Single mutations in a minibinder against a DUF7684 family protein

The target is a DUF7684 family protein from Burkholderiales, or possibly one domain of it.

Target sequence: MKTPDASTAAAATFYLHLRPEAPPPVLHVPRPFRCVLVLETNVGAFWQAAVSDWLVASGCLYALAVGPACSSWDDAIDMAVLERFDFGDIPEESLVMTTWHEHDTLGEVFEFAKLWAHHSTEPLVATLLLHIAADPREAQMLEAFAAA

Starting binder sequence: ELSEEEEEELLELLKERLAENFEKMWAMKGHDPPNSPSPSEKIERYFEVIDEHPEFYVERFLRILERIEEEEEEEEEQ

This is the structural model for those sequences.
Amino acid sequence: MKTPDASTAAAATFYLHLRPEAPPPVLHVPRPFRCVLVLETNVGAFWQAAVSDWLVASGCLYALAVGPACSSWDDAIDMAVLERFDFGDIPEESLVMTTWHEHDTLGEVFEFAKLWAHHSTEPLVATLLLHIAADPREAQMLEAFAAA
Amino acid sequence: ELSEEEEEELLELLKERLAENFEKMWAMKGHDPPNSPSPSEKIERYFEVIDEHPEFYVERFLRILERIEEEEEEEEEQ
Repeated sequence: MKTPDASTAAAATFYLHLRPEAPPPVLHVPRPFRCVLVLETNVGAFWQAAVSDWLVASGCLYALAVGPACSSWDDAIDMAVLERFDFGDIPEESLVMTTWHEHDTLGEVFEFAKLWAHHSTEPLVATLLLHIAADPREAQMLEAFAAA
Repeated sequence: ELSEEEEEELLELLKERLAENFEKMWAMKGHDPPNSPSPSEKIERYFEVIDEHPEFYVERFLRILERIEEEEEEEEEQ
């Protein structure tokens, strides 16, 4: 019998709720990972930049943003990568893929994350559901991701 | 210690570095569908951030140049 390669996108799923302006914690998600940013509210630009820096430093190589102002999160993550490399050359293995999903349902974004959100050189070993909201919805979020 | 003219020159060099390397990054990501925002639009937004905080980015760029010089010196010693 042959086991699947640990590089499959859905092998491990993690949930983190982050309230706007809260300091991000130390992540224990295996690297490298993909992140679905599930956005429920607008946030301040300084905090958005800090979270984006933290996400890239934590080992995210594919970020999918859905919800209000999701394109601004795409911008912030791209800038975080540029700054991490001193605005210089970015090796392909360190490239962070980004997408934003203004018109998709959460289920459609979760399906995209499972089926299409691959990195060109690095197998993504985990998926983080990063929920930017006033209140957590862990069970609902994990059930929605599993059903997608 | 930096004149106003020197600071402007450093910011222009930083912006050139950013634009060149963002375009390379954009090309590697393959963001070329017909309705995607252009890389020029994103670059201009990043320039606005730099222009809003010029002293911060001048200091940051000077530290970047210092690291490049240190790396070159270490390579010459090997």

All structures and all changes in binding described here come from computation, not from measurement.

The first design carries N21L and is predicted to bind far more weakly than the starting binder. Asn21, in the binder's first helix, hydrogen bonds to the backbone of target Phe87 and Asp89 and lies against Phe87 and Gly88. Leucine touches target Leu82 and Phe87 but has no polar group to offer the backbone, and the binder shifts on the target. The amide probably helps hold the helix in register with this target loop. The starting binder remains the running best.

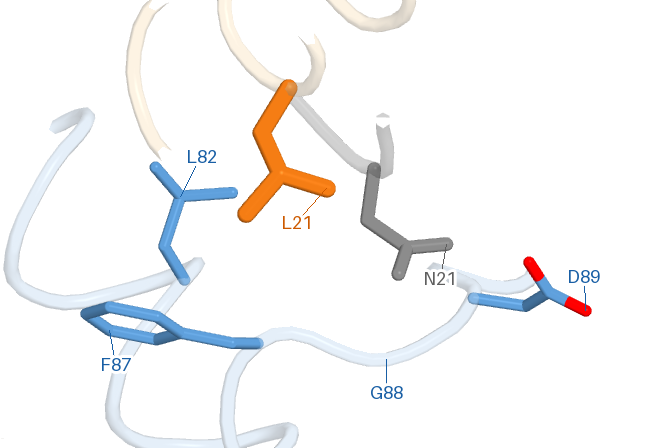
N21L with target Leu82, Phe87, Gly88 and Asp89, showing the old side chain in gray, the new one in orange and target residues in blue. Here and below, any dashes link polar atoms that lie close in one sampled model; the text counts only contacts that most of the models share.

With Y46N, predicted binding is reduced. Tyr46, in the binder's second helix, donates a hydrogen bond to the backbone of target Asp75 and rests against Met79 and Leu82. Asparagine keeps only the Met79 contact, and is likely too short and polar to cover this stretch of target helix. The mutation is dropped.

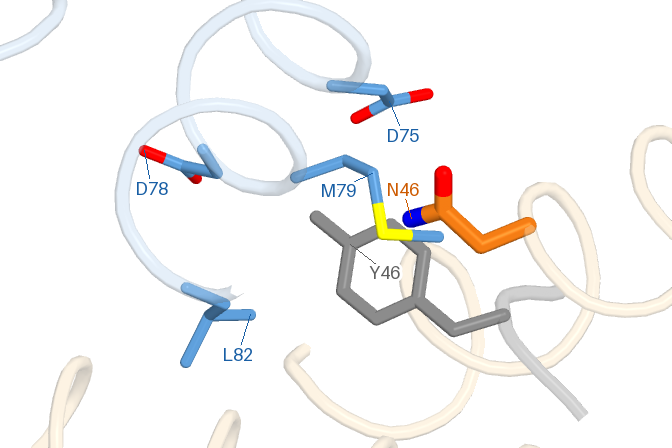
Y46N with target Asp75, Asp78, Met79 and Leu82.

M28Q is predicted to stabilize the complex. Met28, late in the first helix, lies against target Ile90, Glu92 and Leu95. Glutamine has a similar reach and still meets Leu95, while its amide forms a hydrogen bond to the backbone of Ile90, a plausible source of the gain. Elsewhere, binder His53 and Phe56 come into contact with target Phe46, and Phe56 with Ala49 as well, while binder Arg17 loses its hydrogen bonds to the target backbone. This design becomes the running best, and M28Q is carried forward.

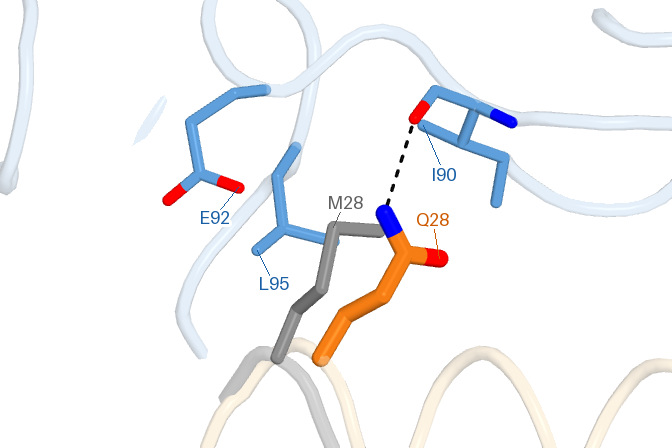
M28Q with target Ile90, Glu92 and Leu95.

R60E leaves predicted binding essentially unchanged. Arg60, in the third helix, forms salt bridges with target Asp53 and Glu83, whereas glutamate makes no lasting contact with the target. Exposed salt bridges often contribute little, and the return of binder Arg17's hydrogen bonds to the backbone of target Asp86 and Phe87 may offset their loss. The running best keeps Arg60.

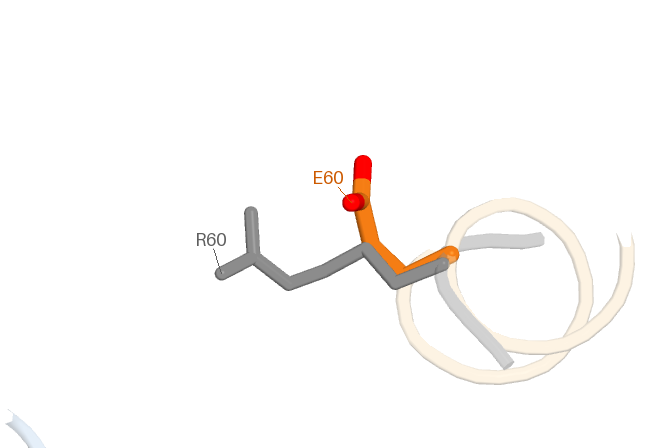
R60E, with the old binder overlaid on the new pose and no target residue near enough to be drawn.

The F56L design is much less likely to bind, by the model. Binder Phe56, also in the third helix, covers target Phe46 and Ala49, but leucine reaches only Phe46. Farther along the helix, binder Phe61, Ile64 and Ile68 lose contacts with target Phe87, Glu83 and Asp86, respectively. The broad ring may help seat the whole helix, and it is retained.

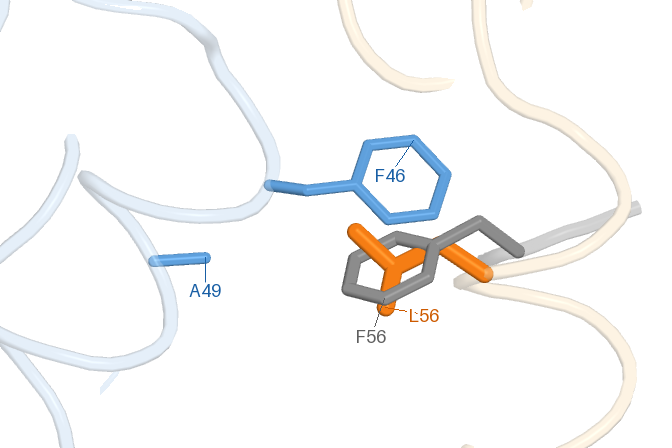
F56L with target Phe46 and Ala49.

I64F is predicted to destabilize the complex greatly. Binder Ile64 sits among target Glu83, Asp86 and Phe87. Phenylalanine keeps the latter two but loses Glu83, and binder Ile68, a helical turn away, parts from Asp86. These modest changes do not fully explain so large an effect, although the ring may be too bulky for the space. Ile64 stays.

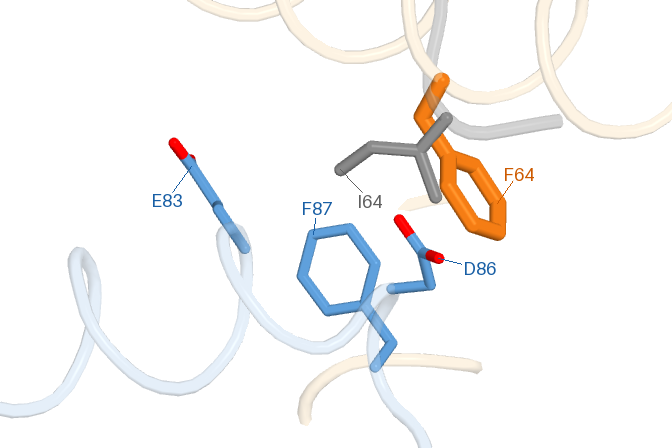
I64F with target Glu83, Asp86 and Phe87.

For K29L, predicted binding is sharply reduced. Lys29, in the first helix, runs along target Leu95 and Met97, forms a salt bridge with Asp78 and hydrogen bonds to Thr98. Leucine retains only the Met97 contact, and the neighboring binder Gln28 loses its hydrogen bond to Ile90. The site appears to use both the hydrocarbon stem and the charged tip of lysine, so the running best is unchanged.

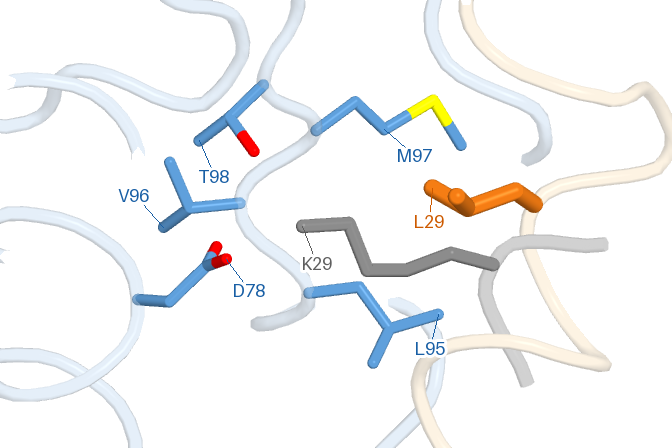
K29L with target Asp78, Leu95, Val96, Met97 and Thr98.

A design with Q28L is predicted to bind much more weakly than the running best. Leucine cannot make glutamine's hydrogen bond to the backbone of target Ile90, and it only grazes Leu95. Being shorter than either glutamine or the original methionine, it probably gives up the polar link without supplying useful nonpolar contact. It is not adopted.

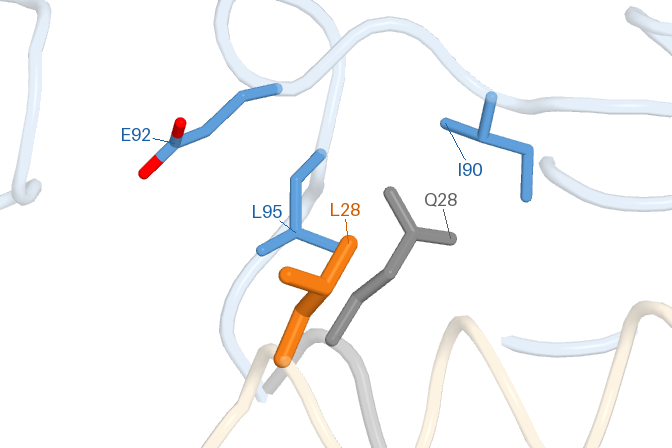
Q28L with target Ile90, Glu92 and Leu95.

Q28F also reduces predicted binding, though less severely. The ring lies against target Glu92 and Leu95, but the hydrogen bond to Ile90 is again missing, and binder Phe56 loses contact with target Phe46 and Ala49. The larger surface of phenylalanine may compensate in part for the absent amide. Gln28 is kept.

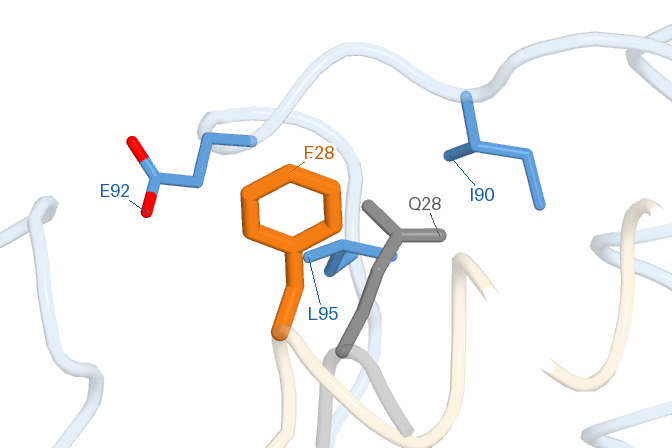
Q28F with target Ile90, Glu92 and Leu95.

By the model, K29Y makes the binder less likely to bind. Tyrosine touches target Leu95 but gives up lysine's links to Asp78, Met97 and Thr98. Binder Met25 also loses target Asp78 and Leu82, and binder Gln28 loses its hydrogen bond. The penalty is smaller than with leucine, but both results suggest that an uncharged side chain serves poorly beside Asp78. Lys29 remains.

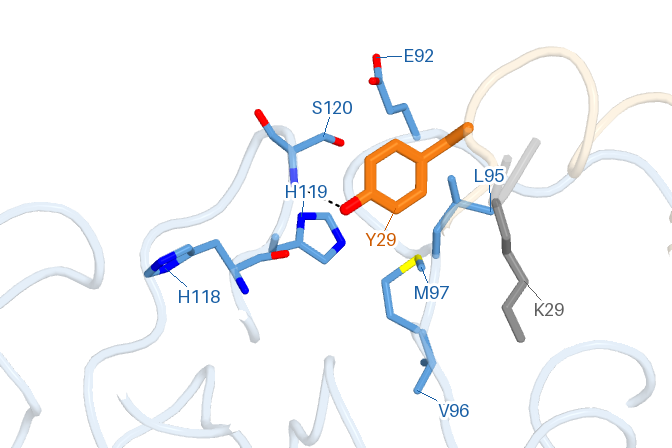
K29Y with nearby target residues, including Glu92, Leu95, Val96 and Met97.

R67F is predicted to destabilize the complex substantially. Arg67, in the third helix, forms a salt bridge with target Asp86, whereas phenylalanine finds no stable partner on the target. Binder Phe56, Phe61 and Ile64 also lose contacts, which suggests that this charge pair helps hold the helix in place. The mutation is discarded.

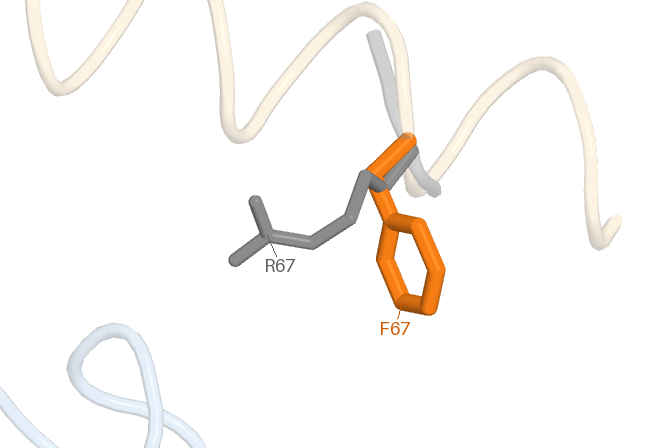
R67F, with the old binder superimposed on the new pose and no target residue within drawing range.

With L18R, the binder is predicted to bind far more weakly. Leu18, in the first helix, lies against target Met79 and Phe87. Arginine preserves these contacts and adds a salt bridge to Glu83, but binder Leu14 loses target Phe87 and binder Phe22 loses target Leu82. Placing a long, charged side chain in this hydrophobic cluster probably costs more than the salt bridge returns. Leu18 is retained.

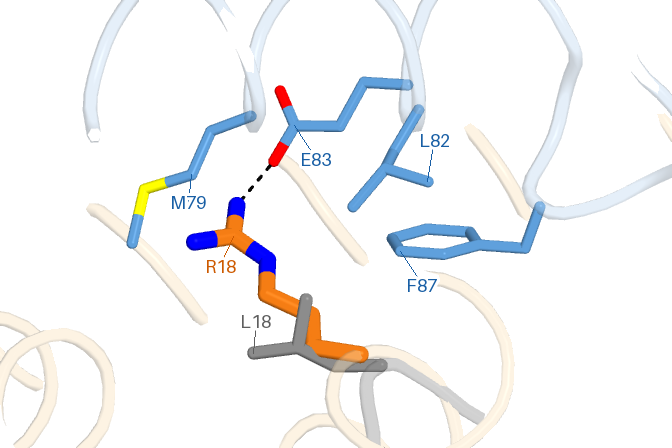
L18R with target Met79, Leu82, Glu83 and Phe87.

Predicted binding is greatly reduced by Y57K. Tyr57, in the third helix, only brushes target Glu83, and lysine makes no persistent contact despite its complementary charge. The direct contacts therefore do not explain the result. Binder Leu14 and Arg17 lose target Phe87, and binder Tyr46 loses target Asp75, so the ring may support the arrangement of the binder's own helices. The running best keeps Tyr57.

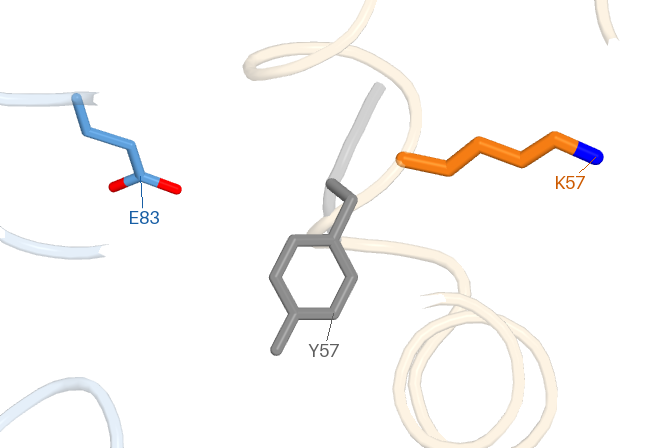
Y57K with target Glu83.

Q28V yields a design that the model finds far less likely to bind. Valine touches target Glu92 and Leu95 but cannot hydrogen bond to Ile90. Its branching close to the backbone is also unfavorable in a helix, which may add to the loss. Of the residues tried at this position, only glutamine bonds to the target backbone, and it stays.

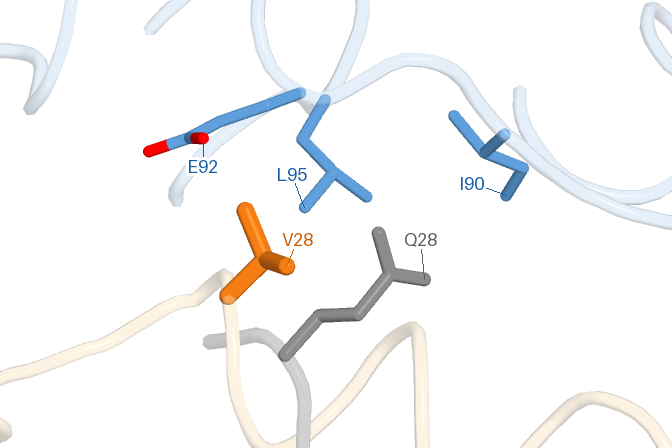
Q28V with target Ile90, Glu92 and Leu95.

The R67T design is predicted to bind more weakly. Threonine is short and uncharged, so arginine's salt bridge to target Asp86 disappears with nothing in its place, and binder Ile68 loses Asp86 too. The drop is milder than with phenylalanine, but the shared loss points to a need for positive charge here. Arg67 is kept.

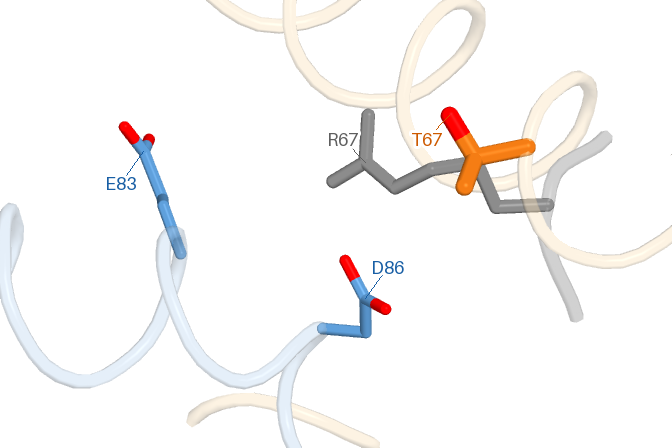
R67T with target Glu83 and Asp86.

With Y46M, predicted binding is improved. In the running best, binder Tyr46 rests against target Asp75 and Met79 and no longer makes its original hydrogen bond. Methionine contacts Asp75 and Asp78 instead, while binder Phe22 gains target Asp78 and binder Met25 gains target Val81. A long, flexible, nonpolar side chain may let the first helix settle closer to the target while still covering surface that asparagine could not. The design, now carrying M28Q+Y46M, becomes the running best.

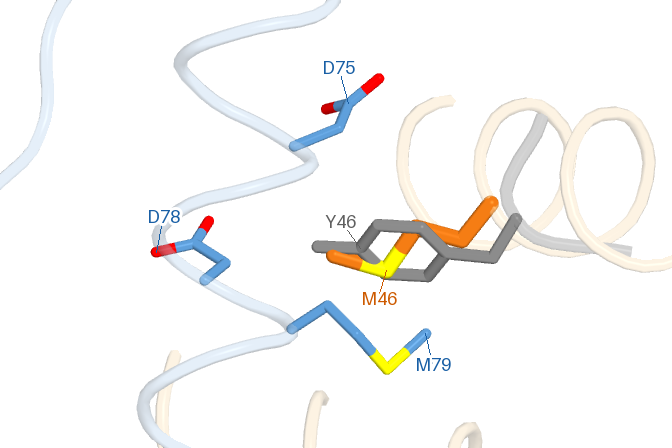
Y46M with target Asp75, Asp78 and Met79.

H53Y makes no appreciable difference to predicted binding. Binder His53, in the loop between the second and third helices, lies against target Ala45 and Phe46, and tyrosine does the same. Either flat ring seems adequate for this patch, and the running best keeps histidine.

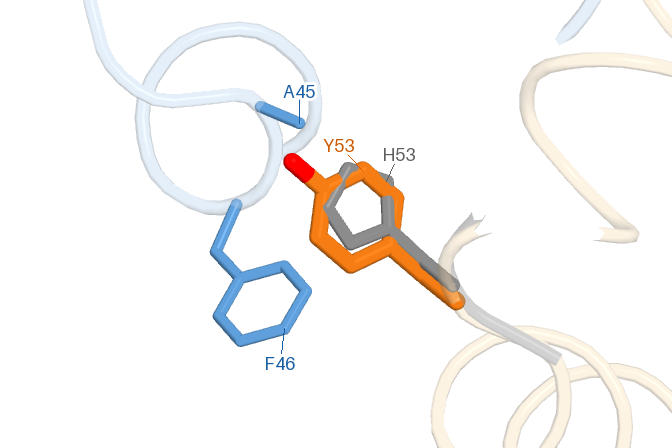
H53Y with target Ala45 and Phe46.

The best design overall is M28Q+Y46M. It is predicted to bind much more tightly than the starting binder, and its interface is modelled with confidence.

Final binder sequence: ELSEEEEEELLELLKERLAENFEKMWAQKGHDPPNSPSPSEKIERMFEVIDEHPEFYVERFLRILERIEEEEEEEEEQ

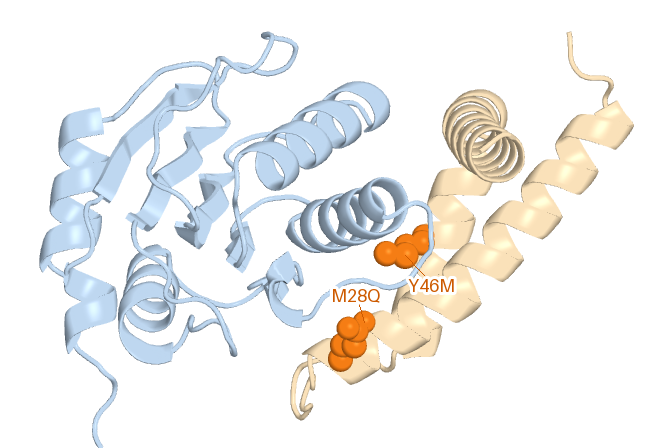
The final complex, with the target in pale blue, the binder in pale orange and the side chains that differ from the start as orange spheres.

For this target, the predictions favor a hydrophobic center bordered by backbone hydrogen bonds and positive charges. Target Met79, Leu82 and Phe87 form that center, covered by binder Leu14, Leu18, Phe22, Met25, Ile50, Phe61 and Ile64. Of these, only positions 18 and 64 are varied, and they favor leucine over arginine and isoleucine over phenylalanine. Methionine is preferred at binder position 46, beside target Asp75 and Asp78. The patch around target Phe46 favors phenylalanine at binder position 56 and accepts histidine or tyrosine at 53, while binder Tyr57 matters despite making little direct contact.

Around the center, the predictions favor amides at binder positions 21 and 28, which bond to the backbone of target Phe87 and Ile90, and positive charges at 29 and 67, which pair with target Asp78 and Asp86. Binder Lys42 and Arg45 also form salt bridges but are untested, and those of Arg60 appear dispensable. The changes to avoid, by the model, are replacing these amides with hydrophobic residues, removing the charge at 29 or 67, adding charge at 18 or 57, enlarging 64, shrinking 56 and placing a short polar residue at 46.